Varying a nanobody against Buchnera FabZ

Our target is a FabZ family 3-hydroxyacyl-ACP dehydratase from Buchnera aphidicola. The site combines a helical surface with a neighbouring strand and nearby loops.

Target sequence: MIFFFFGHFPKKYIFPGVLIVESIAQSSGFLLMYSKKNTAFSNKICGLTGIYKTSFINPVYPGDQMIVESYFKKELSGIYVFSGIVMVKKKIVCRSTISLALL

Starting nanobody: DVQLVESGGGLVQPGGSLRLSCAASGFTSSIYLMGWFRQAPGKEREFIGSIGLRIGAAHYAVSEKGRFTISRDNSKNTLYLQMNSLRPEDTAVYYCAAMAIRSGGRSEVYWGQGTLVTVSS

Folding the sequences together gives this model.
């Protein structure tokens, strides 16, 4: 979380969209790594390989608690596609489709 | 390496509450995400939820809507799971897991040994 600077607030700082997408990527990567726990996967790197159809619907401010939902969509040749939704106070702030790879 | 030790499991009546803890030790600075899973007898291990240690975003399984809360104490490398309105179906071994970056930039998953939660009428 990014906190407001003390002393002066002429306008609110908005949480960066790239970090919102990263929260989806981390959650999706966790699910992916879990799903492969009993294979040779355990020594591979999970990396973000693409960001697709992404919308930032509402701003996120410092102090907000983001709740991520991530849904596996498909796998093609080691590329794993997830769709994600991020909410703050039960309102959607971001929808994104991302892809991960096991390297 | 990273070591995870769960605690706080036990016997609880339906409708009750329980708070689980997971203490992380070892190379804890490499951990970027922690989470909870559970495994009931004869069933697959099931994701409950996770939280990022730097970003702070929480992710909950849809089935756990509103009953469980994940939180952490960064100063002690401790992850918590607050469980409310417990049901007999919540009986399981609860596991803590951590994603950590290791040498060569590789992400690895570490697991605790689990703590048993029994919900019995």

Both chains are numbered sequentially, without an antibody numbering scheme. None of these nanobodies has been made or assayed; all structures and binding effects are computed. Each step mutates the parent sequence, meaning the best design so far.

We begin in CDR2 with H to W at position 59, and predicted affinity decreases. The histidine lies against target S27, L31 and V68, between helix and strand. Tryptophan may be too bulky there, but it yields no reliable model of the complex to inspect.

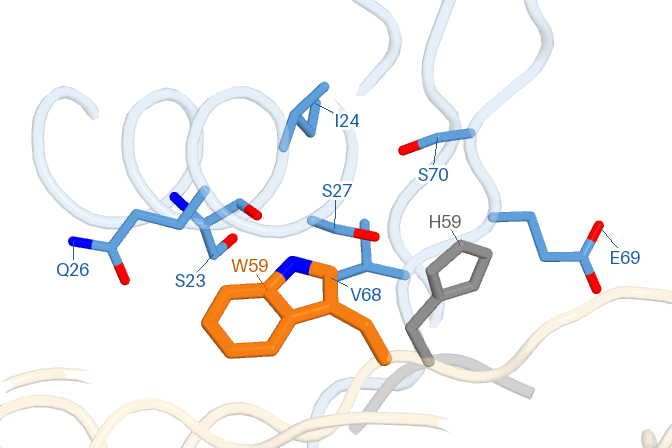
H to W at position 59, with the old side chain gray, the new one orange, and target residues including S27 and V68 blue. The close-ups each come from a single predicted structure, whose polar contacts are dashed; the text counts only contacts that most of the models share.

Next comes S to A at position 107 in CDR3, which lowers predicted affinity. The serine only grazes target M33, K44 and I45, and the variant cannot be placed with confidence, so the contacts leave this unexplained.

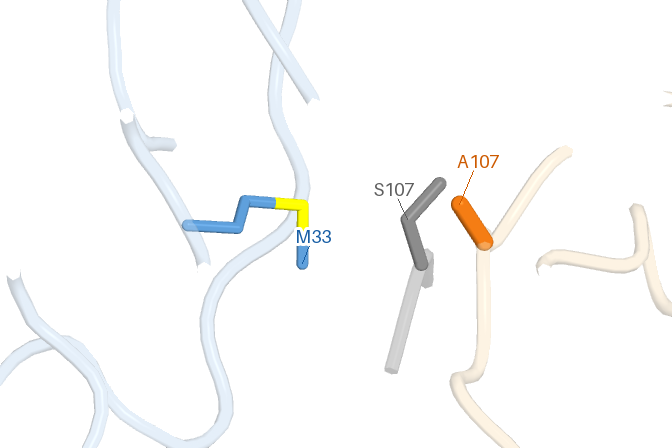
S to A at position 107, beside target M33.

With H to F at position 59, predicted affinity falls. Phenylalanine removes the ring nitrogens beside target S27, which might matter, although the resulting pose is too uncertain to tell.

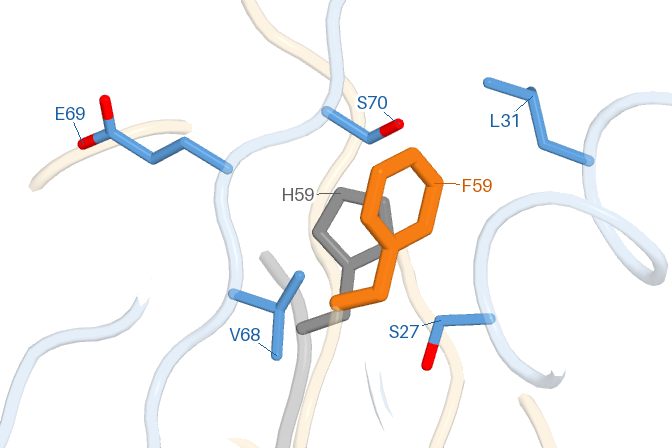
H to F at position 59, with target S27, L31 and V68.

Now take A to I at position 58 in CDR2: predicted affinity increases. Both residues hydrogen bond, backbone to backbone, with target M66 and V68. Isoleucine also rests against target Q65 and I67, probably adding buried surface to that strand pairing. We carry I58 forward.

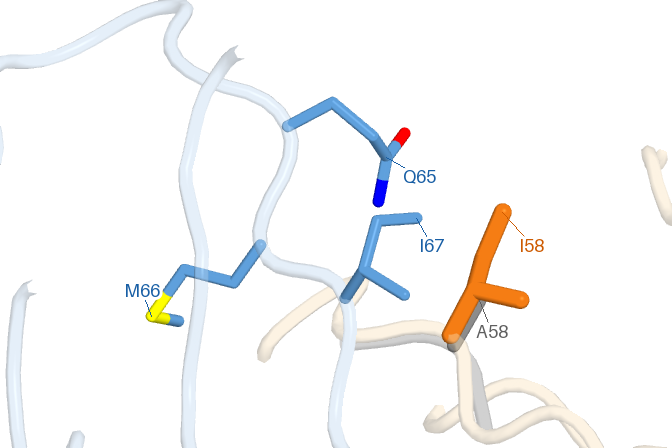
A to I at position 58, alongside target Q65, M66 and I67.

The next step combines Y to Q at position 32, I to T at position 58 and R to H at position 106, and predicted affinity decreases. In CDR1, residue 32 loses most of its contact with target Q26. Threonine keeps the strand pairing and adds a hydrogen bond to target M66, but gives up isoleucine's packing. In CDR3, residue 106 loses a hydrogen bond to the backbone of target N43. Any of these could contribute.

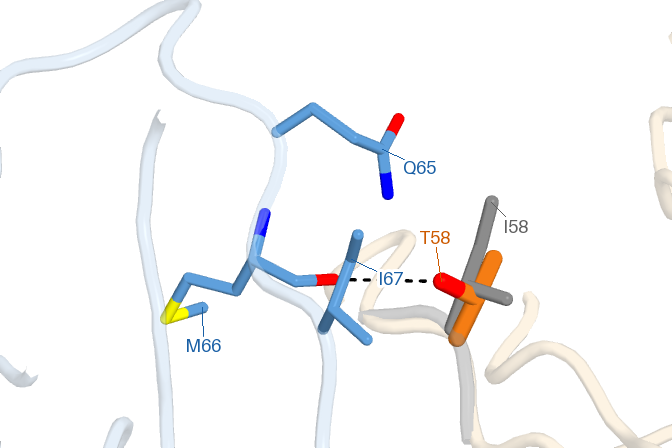
I to T at position 58, with target Q65, M66 and I67.

On the parent sequence containing I58, H to F at position 59 leaves predicted affinity about level. Phenylalanine covers much the same patch but loses a hydrogen bond to the backbone of target S70. Shifts elsewhere, including a salt bridge from binder R54 to target E22, may compensate. We keep histidine.

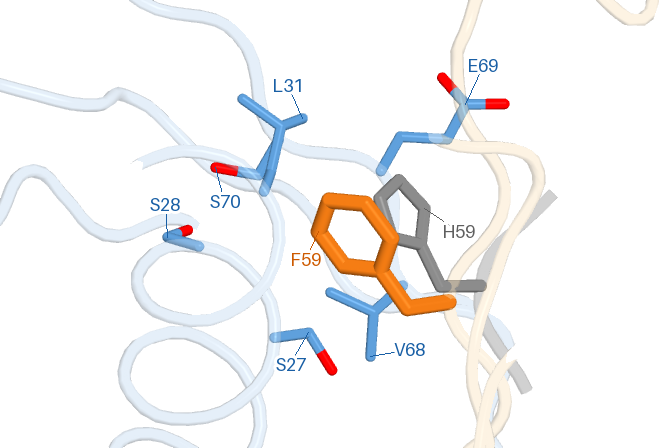
H to F at position 59, among target S27, L31, V68 and S70.

In CDR3, V to F at position 109 increases predicted affinity greatly. Valine hardly reaches target F30 and M33, whereas phenylalanine packs against both and against Y34. A large aromatic ring seems well matched to this hydrophobic face of the helix. F109 joins the parent sequence.

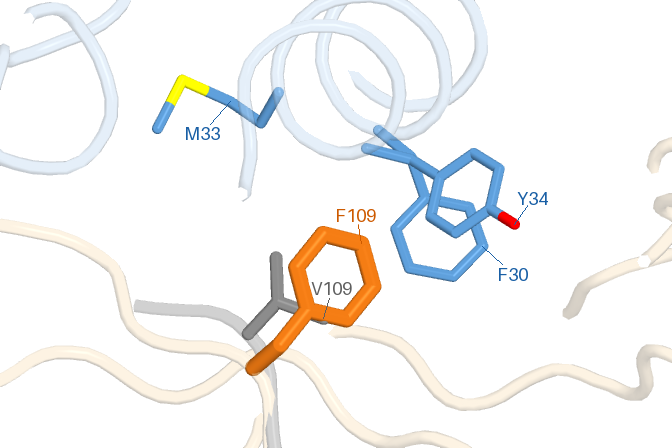
V to F at position 109, facing target F30, M33 and Y34.

Together, I to V at position 55, A to M at position 57 and H to F at position 59 cause a large decrease in predicted affinity. In the parent sequence, I55 touches target F15, E22 and S23, and A57 touches target M66. No dependable pose emerges for this altered CDR2, so we cannot apportion the loss.

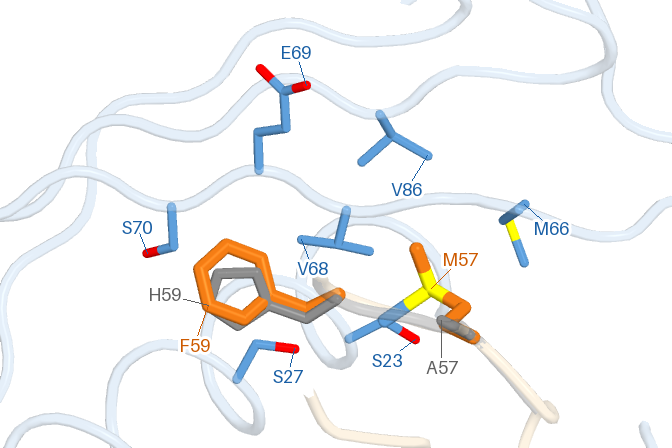
H to F at position 59 and A to M at position 57, near target S23, S27, M66 and V68.

We then combine L to W at position 33, I to V at position 55 and G to A at position 105. Predicted affinity drops sharply. In CDR1, tryptophan keeps contact with target F30 but loses Q26, while valine keeps only target F15. Residue 105 in CDR3 stays at the fringe, near target I45. Reduced packing along the helix may contribute, but no mutation is isolated here.

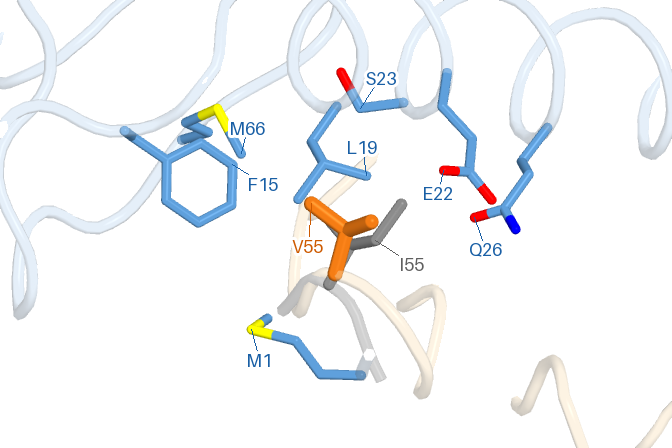
I to V at position 55, with target F15, E22, S23 and Q26.

For R to G at position 106, predicted affinity is essentially unchanged. Arginine leans on target N43 and I45, while glycine merely brushes them, suggesting that this packing contributes little. The parent sequence retains arginine.

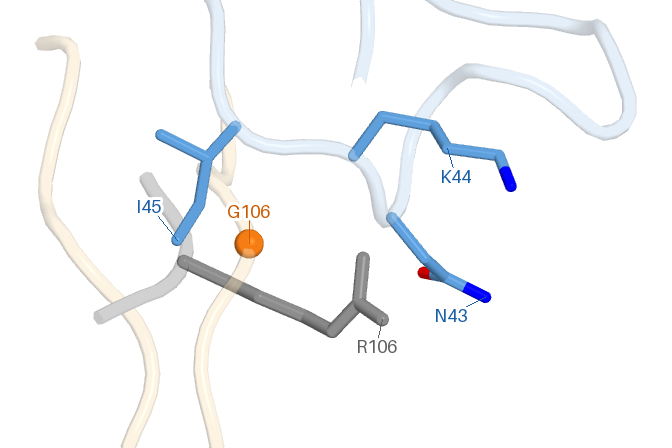
R to G at position 106, beside target N43, K44 and I45.

Alone, I to V at position 55 makes little difference to predicted affinity. The shorter side chain lets go of target E22 and S23, perhaps offset by a new salt bridge from binder R54 to target E22. Valine by itself therefore seems unable to explain the earlier steep declines. Isoleucine stays.

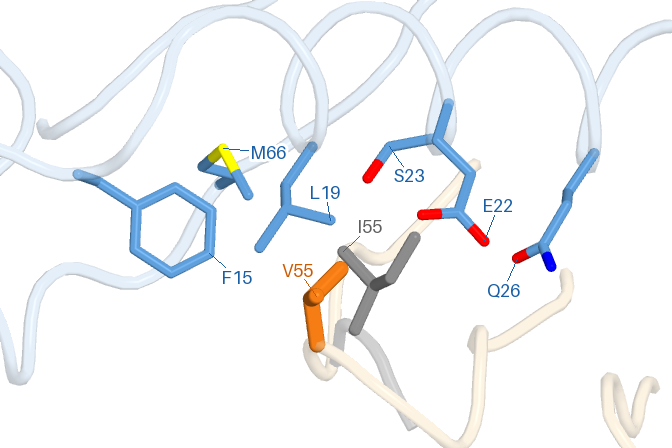
I to V at position 55, near target F15, E22 and S23.

Putting in I to R at position 55 decreases predicted affinity. Arginine exchanges the contacts with target F15, E22 and S23 for packing against L19. Its charge may be poorly suited to this partly hydrophobic patch.

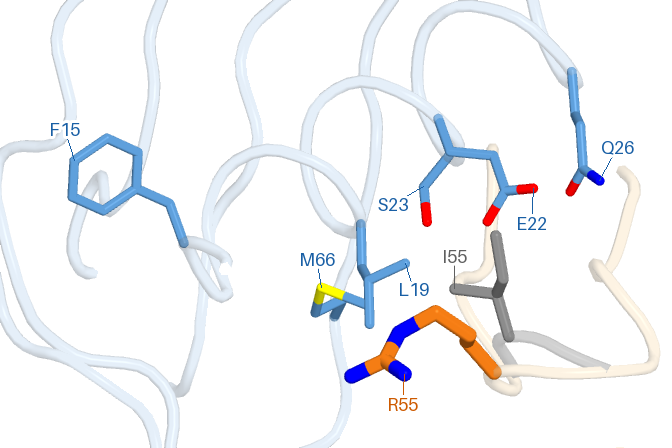
I to R at position 55, with target F15, L19 and E22.

With F109 now present, H to F at position 59 reduces predicted affinity. The ring retains target S27, L31 and V68 and adds E69 and S70, so lost contacts do not explain the decline.

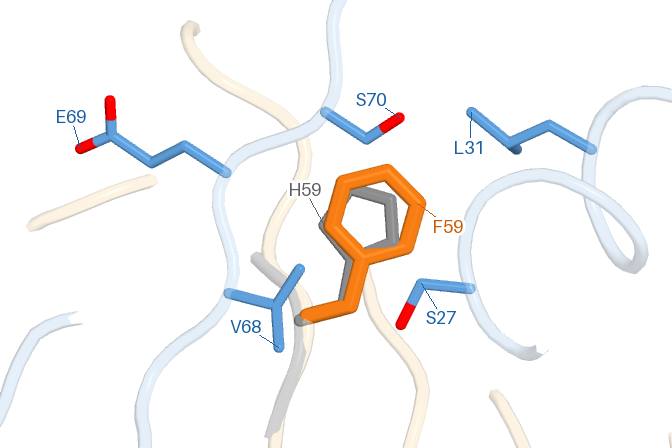
H to F at position 59, beside target S27, L31, V68, E69 and S70.

Now consider G to N at position 52, I to W at position 55 and M to F at position 99: predicted affinity rises. In CDR2, asparagine hydrogen bonds to target Q26, which glycine scarcely reaches. Tryptophan spreads across target F15, L19, E22 and Q26 and hydrogen bonds to S23. In CDR3, phenylalanine meets target F30 and M33, as methionine does. This step cannot separate their contributions, and we carry all three forward.

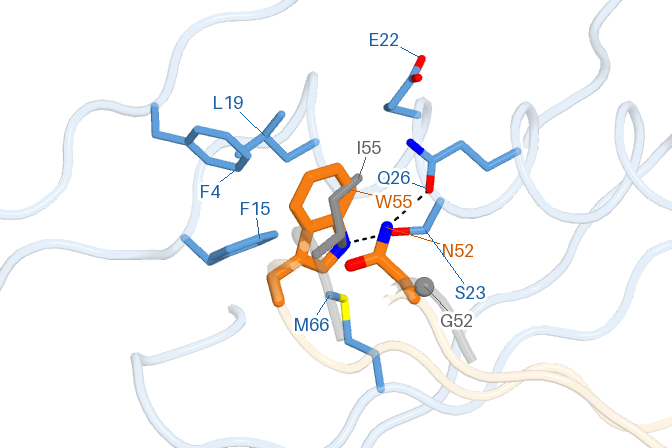
I to W at position 55 and G to N at position 52, with target F15, L19, S23 and Q26.

After G to P at position 56 in CDR2, predicted affinity is lower. Proline keeps the backbone hydrogen bond to target Q65 and adds contacts with Q65 and M66, but binder I58 loses target I67. The rigid ring may strain a loop that glycine accommodates easily.

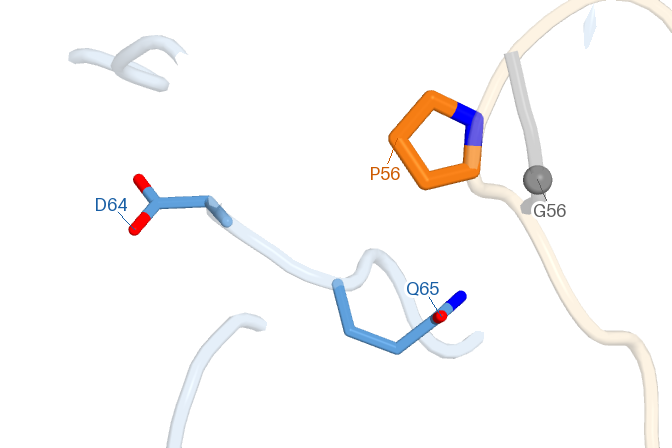
G to P at position 56, next to target D64 and Q65.

By itself, A to M at position 57 decreases predicted affinity steeply. Alanine touches only target M66, while methionine also reaches I20, S23 and V68. Meanwhile, binder W55 loses target E22, Q26 and its hydrogen bond to S23. The longer side chain appears to displace that tryptophan.

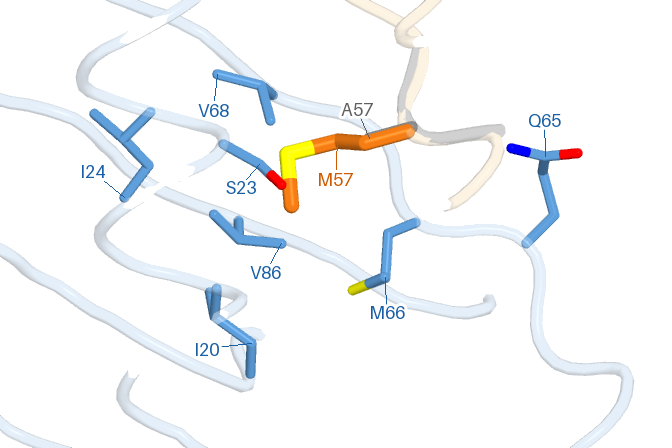
A to M at position 57, among target I20, S23, M66 and V68.

Changing W to V at position 55 brings predicted affinity down. Valine touches target F15, L19 and M66 but gives up E22, S23 and Q26, and binder N52 loses its hydrogen bond to target Q26. This suggests that tryptophan's broad ring and hydrogen bond donor are useful here.

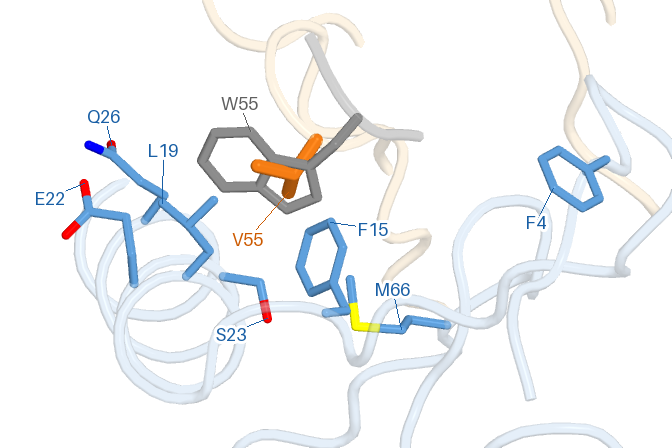
W to V at position 55, with target F15, L19, S23 and Q26.

With I to R at position 58, predicted affinity decreases. Arginine preserves the strand pairing and the packing against target Q65 and I67, though binder V62 loses target Y71. The local contacts offer no explanation; a branched, hydrophobic residue may simply suit a strand better.

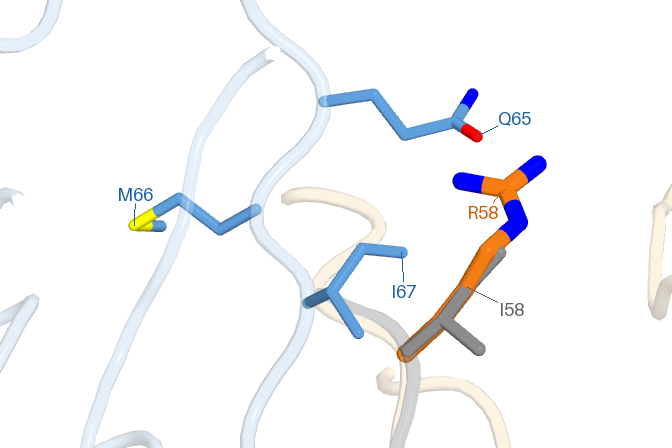
I to R at position 58, alongside target Q65, M66 and I67.

The best design overall carries N52, W55, I58, F99 and F109, and its predicted affinity is far higher than that of the starting nanobody.

Final nanobody: DVQLVESGGGLVQPGGSLRLSCAASGFTSSIYLMGWFRQAPGKEREFIGSINLRWGAIHYAVSEKGRFTISRDNSKNTLYLQMNSLRPEDTAVYYCAAFAIRSGGRSEFYWGQGTLVTVSS

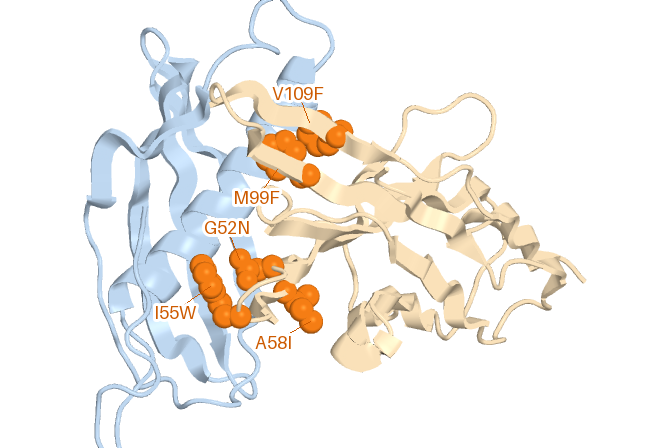
The whole final complex, with the target pale blue, the binder pale orange, and side chains that differ from the start as orange spheres.

So what does this target want? The predictions favor aromatic cover over target F30, M33 and Y34, most clearly from binder F109, with F37, F47, F99 and W111 around it. Along the target strand, they favor backbone pairing with M66 and V68, topped by isoleucine at binder position 58. Near target F15, S23 and Q26, they favor tryptophan at position 55; the accompanying N52 and F99 are never assessed alone.

They also favor keeping binder G56 flexible, A57 small, histidine at 59 and serine at 107, while position 106 tolerates losing its side chain. What they disfavor is arginine at 55 or 58, proline at 56, methionine at 57 and larger rings at 59, even where the new side chain touches more of the target.